# Substitutions in an antibody Fv against a Pseudomonas crAss001_48 related protein

The surface covered by the antibody was a largely helical face of a crAss001_48 related protein from Pseudomonas. The heavy variable domain (VH) lay over a hydrophobic patch and an adjoining loop, while the light variable domain (VL) met a more polar stretch, where glycines sat among asparagines and charged side chains. All structures and effects on binding described here were computed, and none was measured in an experiment.

Target sequence: MRSKLADAAAPHPIAGDISHYPPHQQRVLIEYVELGDKLNKLNGFLETDLFKSLSAAEQERMTVQRGAMGDYHGVLADRIAAFGGEA

Starting design: VH: QVQLQQSGPGLVKPSGTLSLTCAVSGASILRFSQWSWVRQSPGRGLEWIGGIDFTLLTNYSPSLKSRVTMSVDQPKNQFSLHLTSVTAADTAVYYCARGLTYFDYWGQGTLVTVSS VL: DIQLTQSPSSLSVSVGDRVTITCRASQAISKRLAWYQQKPGKAPKLLLYAASTLHSGVPSRFSGSGSGTDFTLTISSLQPEDFATYYCQHYDFYSFFGGGTKVEIK

In silico complex, binder last:
């Protein structure tokens, strides 16, 4: 329940305490969460009638944007997976 | 060693709710990872349903998102799947799995049959 | 959405054969591709990730290559325990699986 409401309305707070991680790892974790939330919202928008009513050029630009955000999110995931040890 | 142990009923009535739980040992559910459900049927092969990550962000397959809810029970170190309005097409073996990206640990699998 | 097409859907082979399985993505996915082995009644087992990186404990006869849209899994000399179904996975914000390739005894 809580996670669905957070997904729809605002950037996800990080559920656990991350303050004991190095500052640069904290920044990666926060960016990962924020980007995931933006991806959820963008993916939802791309399915709407409003999106489909935009110019073909704007639809293409937003589709390219979604692709770039997905790639970046994947890279952040790979970095986070390495935090627990050498991956 | 991380281990994932599944539980839940193997029979669900049409239009009901499929509910499964995955108990995690050897790591905290909130350690940097994602906890996913994947199902498999003879006609469809493997299908990712969705996941919930260490920040409690949920990410659901677009084709299923209207019927899927996932949650974490942190004290019990468990995560759960709820799939509503089931039909015979939802009959499958359901797996829980760990990984932010690719899945390196899997549960044992649970056959869930949807029948009247 | 990304669609993954595996080929062949099945093949009959003998122990010692070199086996090549392909996975084609409907659009470029760089190297974000994993391979799994699944035996009947068991969960999938991770073999490779990042297209070519061997997961811990996986025999060196398994290898992977490719980037963009075309990927291959190769078993250099098939062993009796390698008869199984093999799946590719693209991992991004969403996950997608190929339809599988069944490797069976000739």
């Amino acid at each position: 329940m809580r996670s669905k409401l957070a997904d729809a309305a605002a950037p996800h707070p990080i559920a656990g305490d991350i303050s004991h991680y190095p500052p640069h790892q904290q920044r990666v974790l926060i960016e990962y969460v924020e980007l995931g939330d933006k991806l959820n919202k963008l993916n939802g928008f791309l399915e709407t009638d409003l999106f489909k009513s935009l110019s073909a050029a704007e639809q293409e630009r937003m589709t390219v944007q979604r692709g770039a955000m997905g790639d970046y999110h994947g890279v952040l995931a790979d970095r986070i997976a390495a935090f627990g040890g050498e991956a | 060693q991380v281990q994932l142990q599944q539980s839940g009923p193997g029979l669900v009535k049409p239009s009901g709710t499929l509910s499964l739980t995955c108990a995690v040992s050897g790591a905290s559910i909130l350690r940097f990872s994602q906890w996913s459900w994947v199902r498999q049927s003879p006609g469809r092969g493997l299908e990712w349903i969705g996941g919930i990550d260490f920040t409690l962000l949920t990410n659901y397959s677009p084709s299923l998102k209207s019927r899927v809810t996932m949650s974490v029970d942190q004290p019990k170190n468990q995560f759960s799947l709820h799939l509503t309005s089931v039909t015979a097409a939802d009959t499958a073996v359901y797996y829980c799995a760990r990984g932010l990206t690719y899945f390196d640990y899997w549960g044992q699998g649970t056959l869930v049959t949807v029948s009247s | 959405d990304i669609q993954l097409t595996q080929s062949p859907s099945s093949l009959s082979v003998s122990v010692g054969d070199r086996v090549t399985i392909t996975c084609r993505a409907s659009q470029a996915i760089s190297k974000r591709l994993a391979w799994y082995q699944q035996k009947p009644g068991k969960a999938p087992k991770l073999l490779l990730y990042a297209a070519s990186t061997l997961h811990s404990g996986v025999p060196s006869r398994f290898s992977g290559s490719g980037s963009g849209t075309d990927f291959t899994l190769t078993i250099s000399s098939l062993q009796p325990e390698d008869f199984a179904t093999y799946y590719c996975q693209h991992y991004d914000f969403y996950s997608f699986f190929g339809g599988g390739t069944k490797v069976e005894i000739k």

Residues are numbered sequentially along each chain, without an antibody numbering scheme. Binder residues carry the prefix VH or VL, and unprefixed residues belong to the target. Each mutant was made from the running best, initially the starting design, and compared with it.

## 1. VL Y94→L

VL Y94→L, in CDR-L3, scored about level with the starting design and was not kept. The tyrosine had rested against N43 and hydrogen-bonded to it, whereas leucine only grazed N43 and R66. The tyrosine's contacts therefore seemed to contribute little.

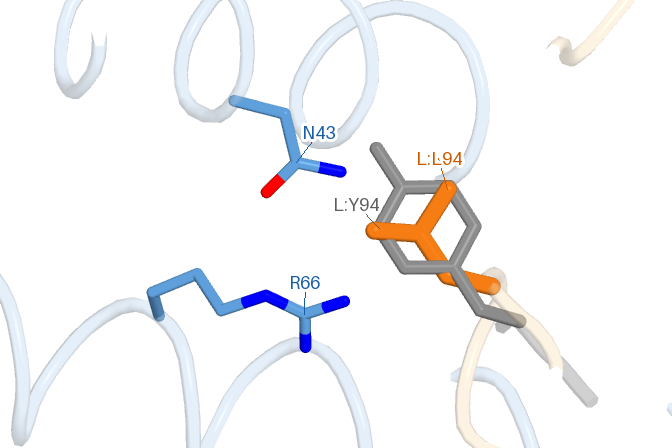
VL Y94→L beside N43 and R66, with the old side chain gray, the new one orange and target residues blue. Dashes in these pictures mark polar contacts in a single prediction; only those that persist from model to model count as bonds in the text.

## 2. VL D92→N

VL D92→N, also in CDR-L3, was predicted to boost binding, and this mutant became the running best. Aspartate had formed a salt bridge with R66. Asparagine hydrogen-bonded to both R66 and D71 and stayed against G70, although VL F93 lost contact with G36. A neutral amide can both donate and accept hydrogen bonds, which probably suited a site flanked by opposite charges.

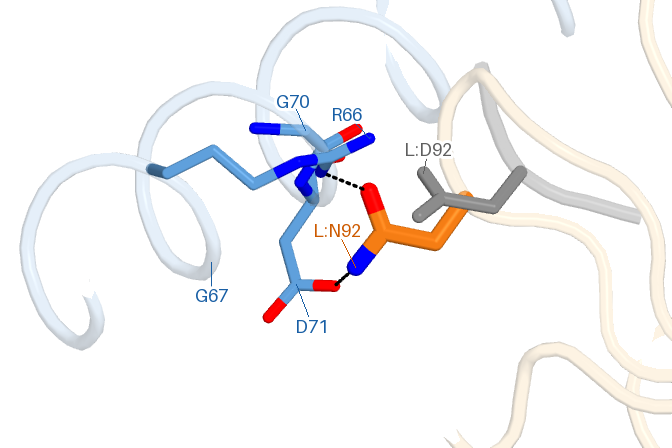
VL D92→N with target R66, G67, G70 and D71.

## 3. VL F93→T

VL F93→T scored below the running best and was discarded. This CDR-L3 phenylalanine had lain against L39, N40 and H73. With threonine, the binder could not be placed reliably, so its contacts were unknown. A small polar side chain presumably could not fill the space left by the ring.

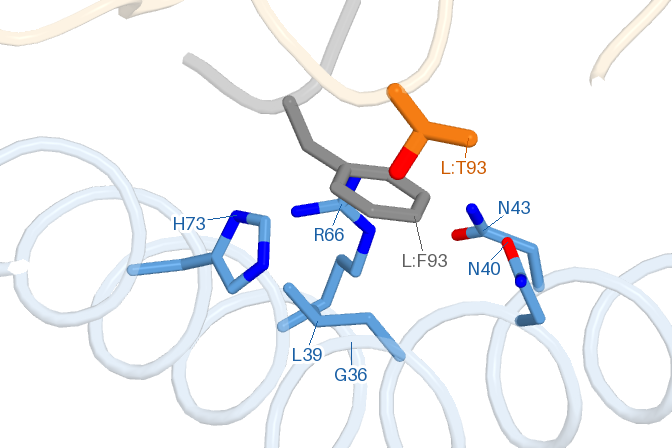
VL F93→T near target L39, N40 and H73.

## 4. VH L30→G and VH F32→N

Together, VH L30→G and VH F32→N in CDR-H1 left predicted binding about unchanged, and neither was retained. Glycine gave up the leucine's contact with A15. The phenylalanine had nestled among I18, Y21, L29, I80 and F83, a patch that asparagine merely brushed. Gains elsewhere may have compensated: VH F54 reached I80, VL S30 hydrogen-bonded to D71, and VL N92 to the G67 backbone.

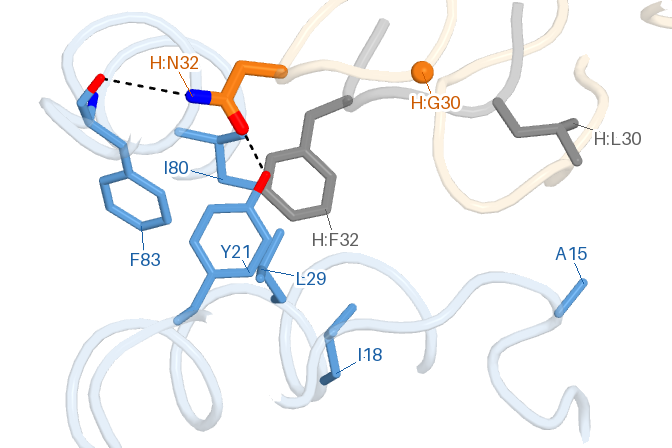
VH L30→G and VH F32→N with target A15, I18, Y21, L29, I80 and F83.

## 5. VL N92→L

VL N92→L was predicted to diminish binding, so asparagine stayed. Leucine touched G70 and D71, but the position's hydrogen bonds to R66 and D71 disappeared and the binder shifted. Even with a new bond from VL Q27 to R66, nonpolar packing appeared a poor replacement for the amide's interactions.

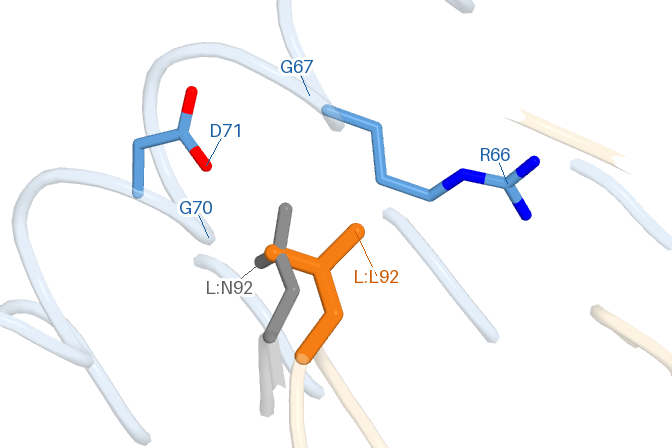
VL N92→L beside target R66, G67, G70 and D71.

## 6. VH F54→W and VL F93→V

The mutant combining VH F54→W in CDR-H2 with VL F93→V scored far below the running best and was dropped. VH F54 had contacted L29 and Y32, and VL F93 had covered L39, N40 and H73. No dependable model of the new complex emerged. Crowding by tryptophan, a gap left by valine, or both could have been responsible.

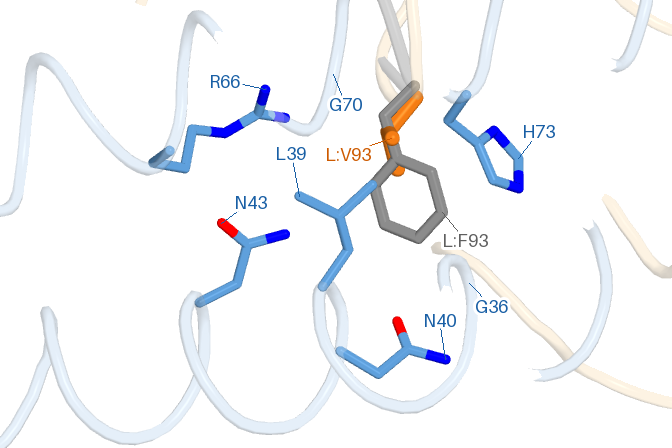
VL F93→V, with the mutant laid onto the earlier pose, near target L39, N40 and H73.

## 7. VL F93→L

With VL F93→L, predicted binding fell, and phenylalanine was retained. Leucine still reached L39 and N40 but missed H73, and the binder moved, separating VL N92 from G70. Alongside the threonine and valine mutants, this suggested that the site favored a broad aromatic ring over hydrophobicity alone.

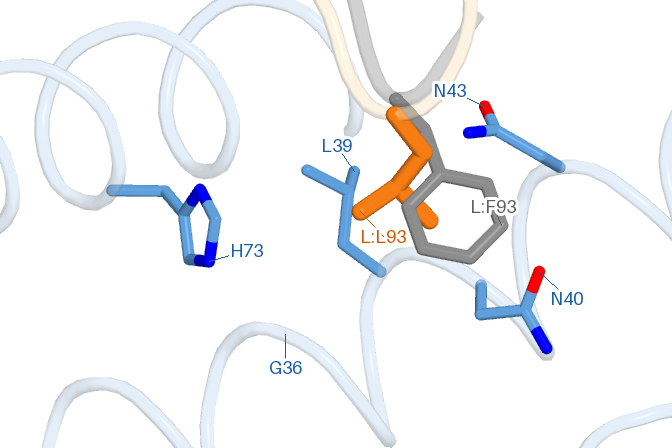
VL F93→L, with the old binder laid onto the new pose, near target L39, N40 and H73.

## 8. VH D53→E

VH D53→E, in CDR-H2, scored below the running best and was set aside. The longer glutamate hydrogen-bonded to Y32, which aspartate had scarcely reached. However, the binder shifted, VH L57 left G36, and VL N92 lost its bond to D71. The local gain apparently came at the expense of the wider fit.

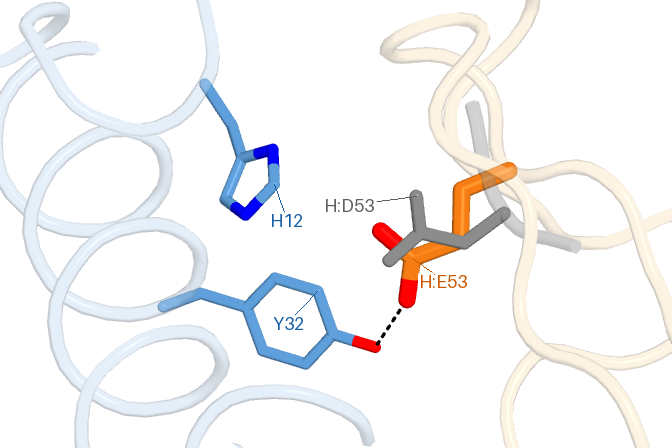
VH D53→E with target H12 and Y32.

## 9. VH D53→E and VH L57→I

Pairing VH D53→E with VH L57→I in the same loop was predicted to diminish binding, and the pair was not kept. Glutamate again bonded to Y32, while isoleucine held neither of the leucine's contacts, H12 and G36. The binder again shifted and lost the bond between VL N92 and D71. Since glutamate alone had done likewise, the isoleucine's share was unclear.

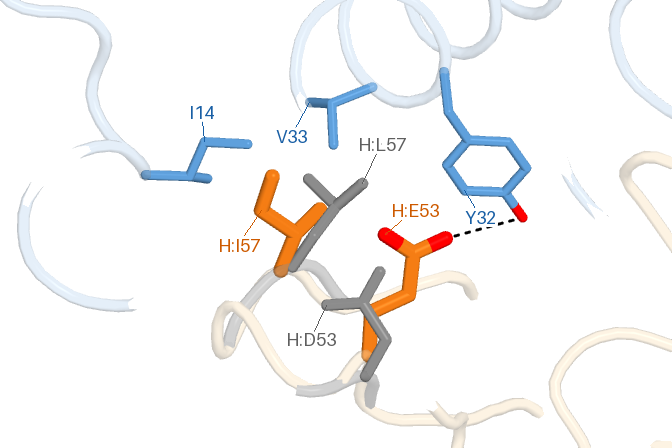
VH D53→E and VH L57→I, with the old binder laid onto the new pose, near target I14, Y32 and V33.

## 10. VH Q34→R

VH Q34→R, in CDR-H1, scored above the running best and replaced it. Neither glutamine nor arginine made a stable contact with the target in this comparison. Elsewhere, VH D53 gained a hydrogen bond to Y32 and VH F54 reached I14 and I80, while VH F32 left I18. The benefit may thus have been indirect, through the positioning of CDR-H2.

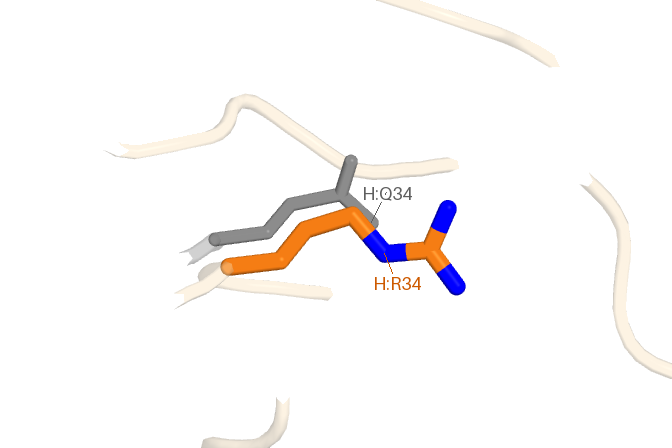
VH Q34→R, with no target residue close enough to be drawn.

## 11. VH L30→I and VH F32→I

The CDR-H1 substitutions VH L30→I and VH F32→I lowered predicted binding and were discarded. VH position 30 had no lasting target contact before or after. VH I32 kept Y21, L29 and I80 but missed F83, and the binder shifted, losing the contacts just gained by VH D53 and VH F54. A branched side chain may have fitted the patch less well than a flat ring, although neither substitution was tested alone.

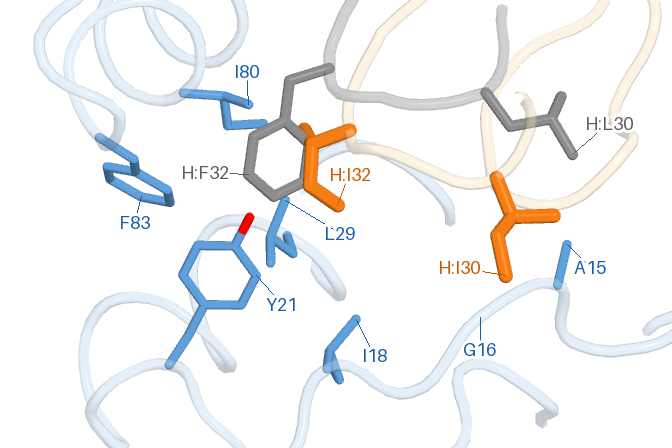
VH L30→I and VH F32→I near target A15, Y21, L29, I80 and F83.

## 12. VH R31→I

VH R31→I scored below the running best, which kept its arginine. Neither residue at this CDR-H1 position engaged the target consistently, yet hydrogen bonds vanished between VH D53 and Y32, VH T58 and N40, and VL N92 and D71. Those losses may have mattered, but local contacts did not explain how they arose.

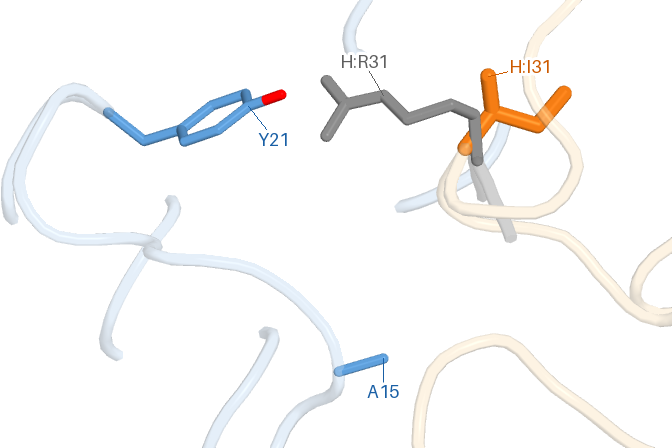
VH R31→I with target A15 and Y21.

## 13. VH T101→G and VL Y94→L

VH T101→G in CDR-H3, combined with VL Y94→L, was predicted to boost binding, and both were carried forward. Glycine shed the threonine's glancing contacts with G74, A77 and D78, and leucine again gave up the bond to N43, so the contacts offered no clear explanation. Leucine alone had been neutral in the starting design, which hinted that glycine helped, perhaps by letting the loop settle against the helix.

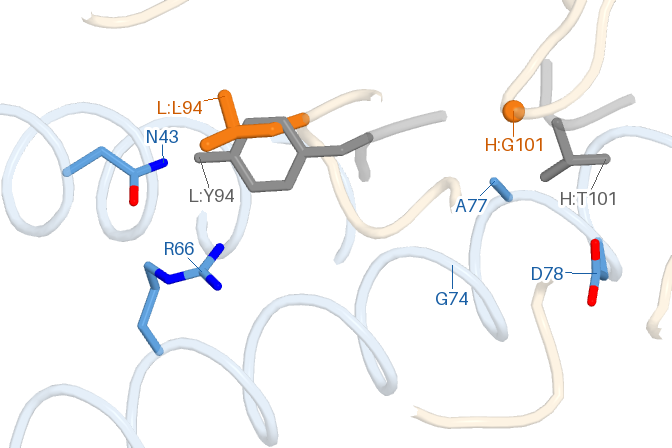
VH T101→G and VL Y94→L with target N43, R66, G74, A77 and D78.

## 14. VH F32→Y and VL S30→Q

Predicted binding fell sharply with VH F32→Y and the CDR-L1 substitution VL S30→Q, and both were rejected. Tyrosine hydrogen-bonded to Y21 and remained against F83 but lost I80. Glutamine only skimmed D71, to which serine had been hydrogen-bonded. The cost could have come from a hydroxyl in the hydrophobic patch, an overlong side chain beside D71, or both.

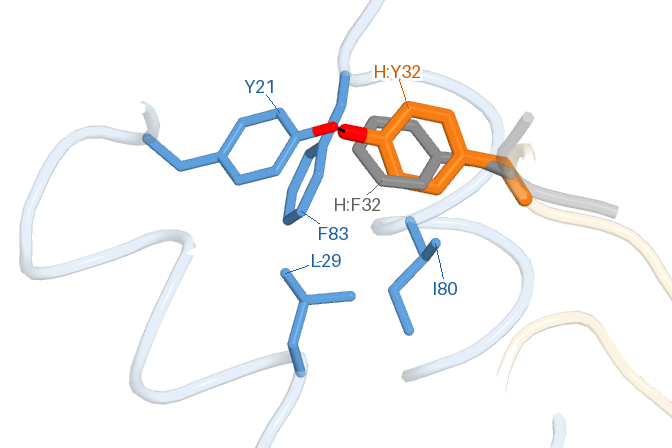
VH F32→Y among target Y21, L29, I80 and F83.

## 15. VH F32→M and VL R32→K

VH F32→M with VL R32→K, in CDR-L1, scored below the running best and was not adopted. Methionine retained Y21 and I80 but not F83. Lysine preserved the salt bridge to D78 while losing the arginine's packing against G74 and V75 and its hydrogen bond to the G74 backbone. Preserving hydrophobicity and charge was apparently insufficient, though the two effects could not be separated.

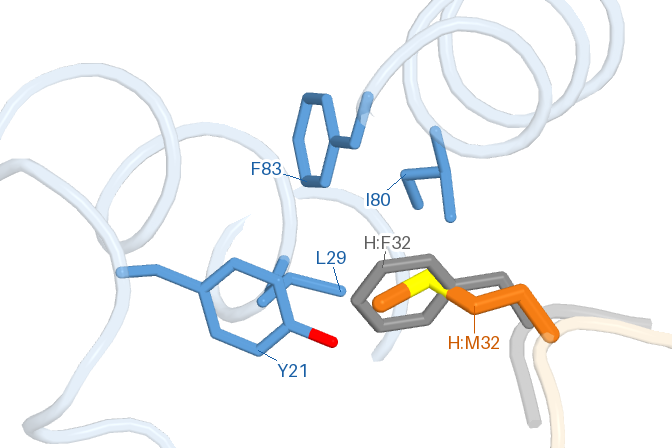
VH F32→M among target Y21, L29, I80 and F83.

## 16. VH T55→S

VH T55→S, in CDR-H2, made no appreciable difference to predicted binding, and threonine remained. Serine still touched V33 but lost the hydrogen bonds to H12 and the packing against Y32. New contacts of VH F32 with I18, VH F54 with V33 and VH L100 with I80 may have balanced the loss.

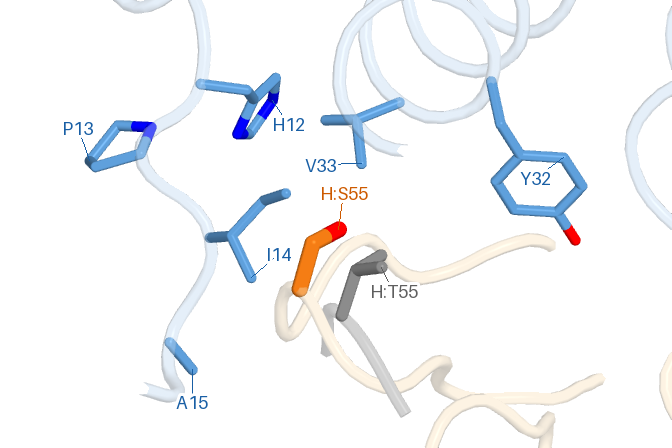
VH T55→S near target H12, Y32 and V33.

## 17. VL R32→K and VL N92→T

VL R32→K together with VL N92→T was predicted to diminish binding greatly, leaving the running best unchanged. Arginine had engaged G74, V75 and D78, and asparagine G67, G70 and D71. The mutant's placement was too uncertain to assign contacts. Disturbing neighboring holds on the same helix plausibly unseated VL, but neither substitution could be singled out.

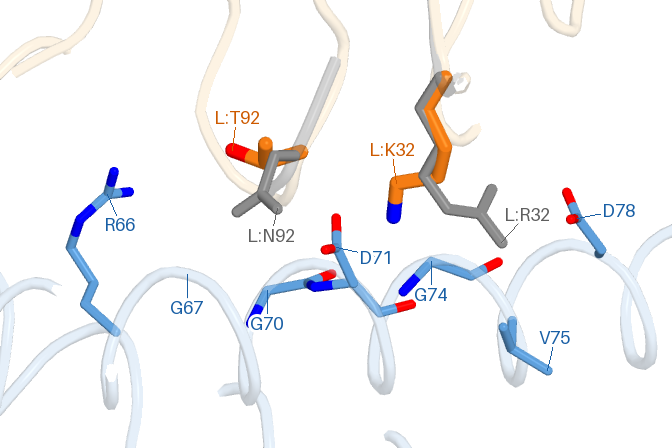
VL R32→K and VL N92→T, with the mutant laid onto the earlier pose, near target G67, G70, D71, G74, V75 and D78.

## 18. VH R34→K and VH L100→F

The mutant carrying VH R34→K and the CDR-H3 substitution VH L100→F scored above the running best and succeeded it. Arginine had by then acquired a hydrogen bond to Y32, whereas lysine made no persistent contact. Phenylalanine extended the leucine's packing on A77 to A81. A ring lying across these small alanines may have outweighed the losses, which included the bond from VL R32 to G74, but its effect was not isolated.

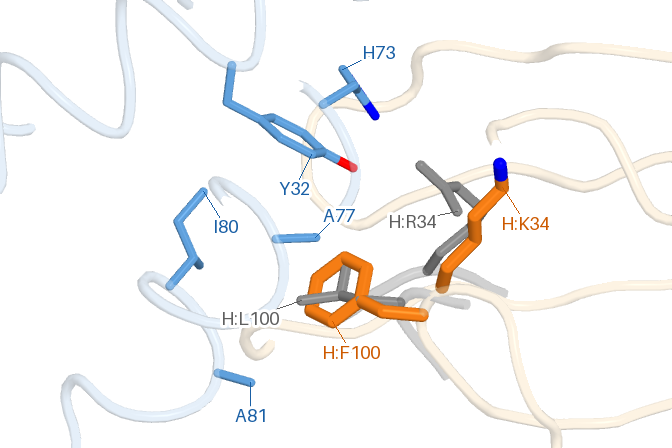
VH R34→K and VH L100→F with target Y32, H73, A77, I80 and A81.

## The resulting design and the target's preferences

Mutant 18 was the best overall, scoring far above the starting design with a confidently predicted interface. Its net substitutions were VH Q34→K, VH L100→F, VH T101→G, VL D92→N and VL Y94→L.

Final design: VH: QVQLQQSGPGLVKPSGTLSLTCAVSGASILRFSKWSWVRQSPGRGLEWIGGIDFTLLTNYSPSLKSRVTMSVDQPKNQFSLHLTSVTAADTAVYYCARGFGYFDYWGQGTLVTVSS VL: DIQLTQSPSSLSVSVGDRVTITCRASQAISKRLAWYQQKPGKAPKLLLYAASTLHSGVPSRFSGSGSGTDFTLTISSLQPEDFATYYCQHYNFLSFFGGGTKVEIK

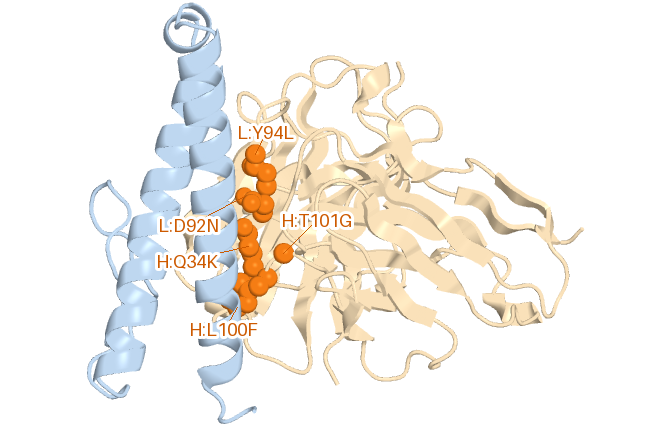
The whole final complex, with the target pale blue, the binder pale orange and side chains that differ from the start as orange spheres.

The predictions favored phenylalanines laid against the helices: VL F93 over G36, L39, N40 and H73, VH F54 against L29, Y32 and I80, VH F32 among Y21, L29, I80 and F83, and VH F100 across A77 and A81. The evidence was firmest for VL F93. The others were changed only in pairs, and one pair replaced VH F32 at no evident cost.

Along the polar stretch, the predictions favored a neutral amide at VL 92 and serine at VL 30, both bonding to D71, with VL R32 pairing with D78. They also favored a short acid at VH 53, basic residues at VH 31 and VH 34 despite little direct contact, and, more tentatively, glycine at VH 101. VH 55 and VL 94 tolerated the replacements tried. The changes to avoid, by these predictions, were smaller nonaromatic residues at VL 93, leucine at VL 92, and substitutions that gained a local hydrogen bond while breaking one to D71.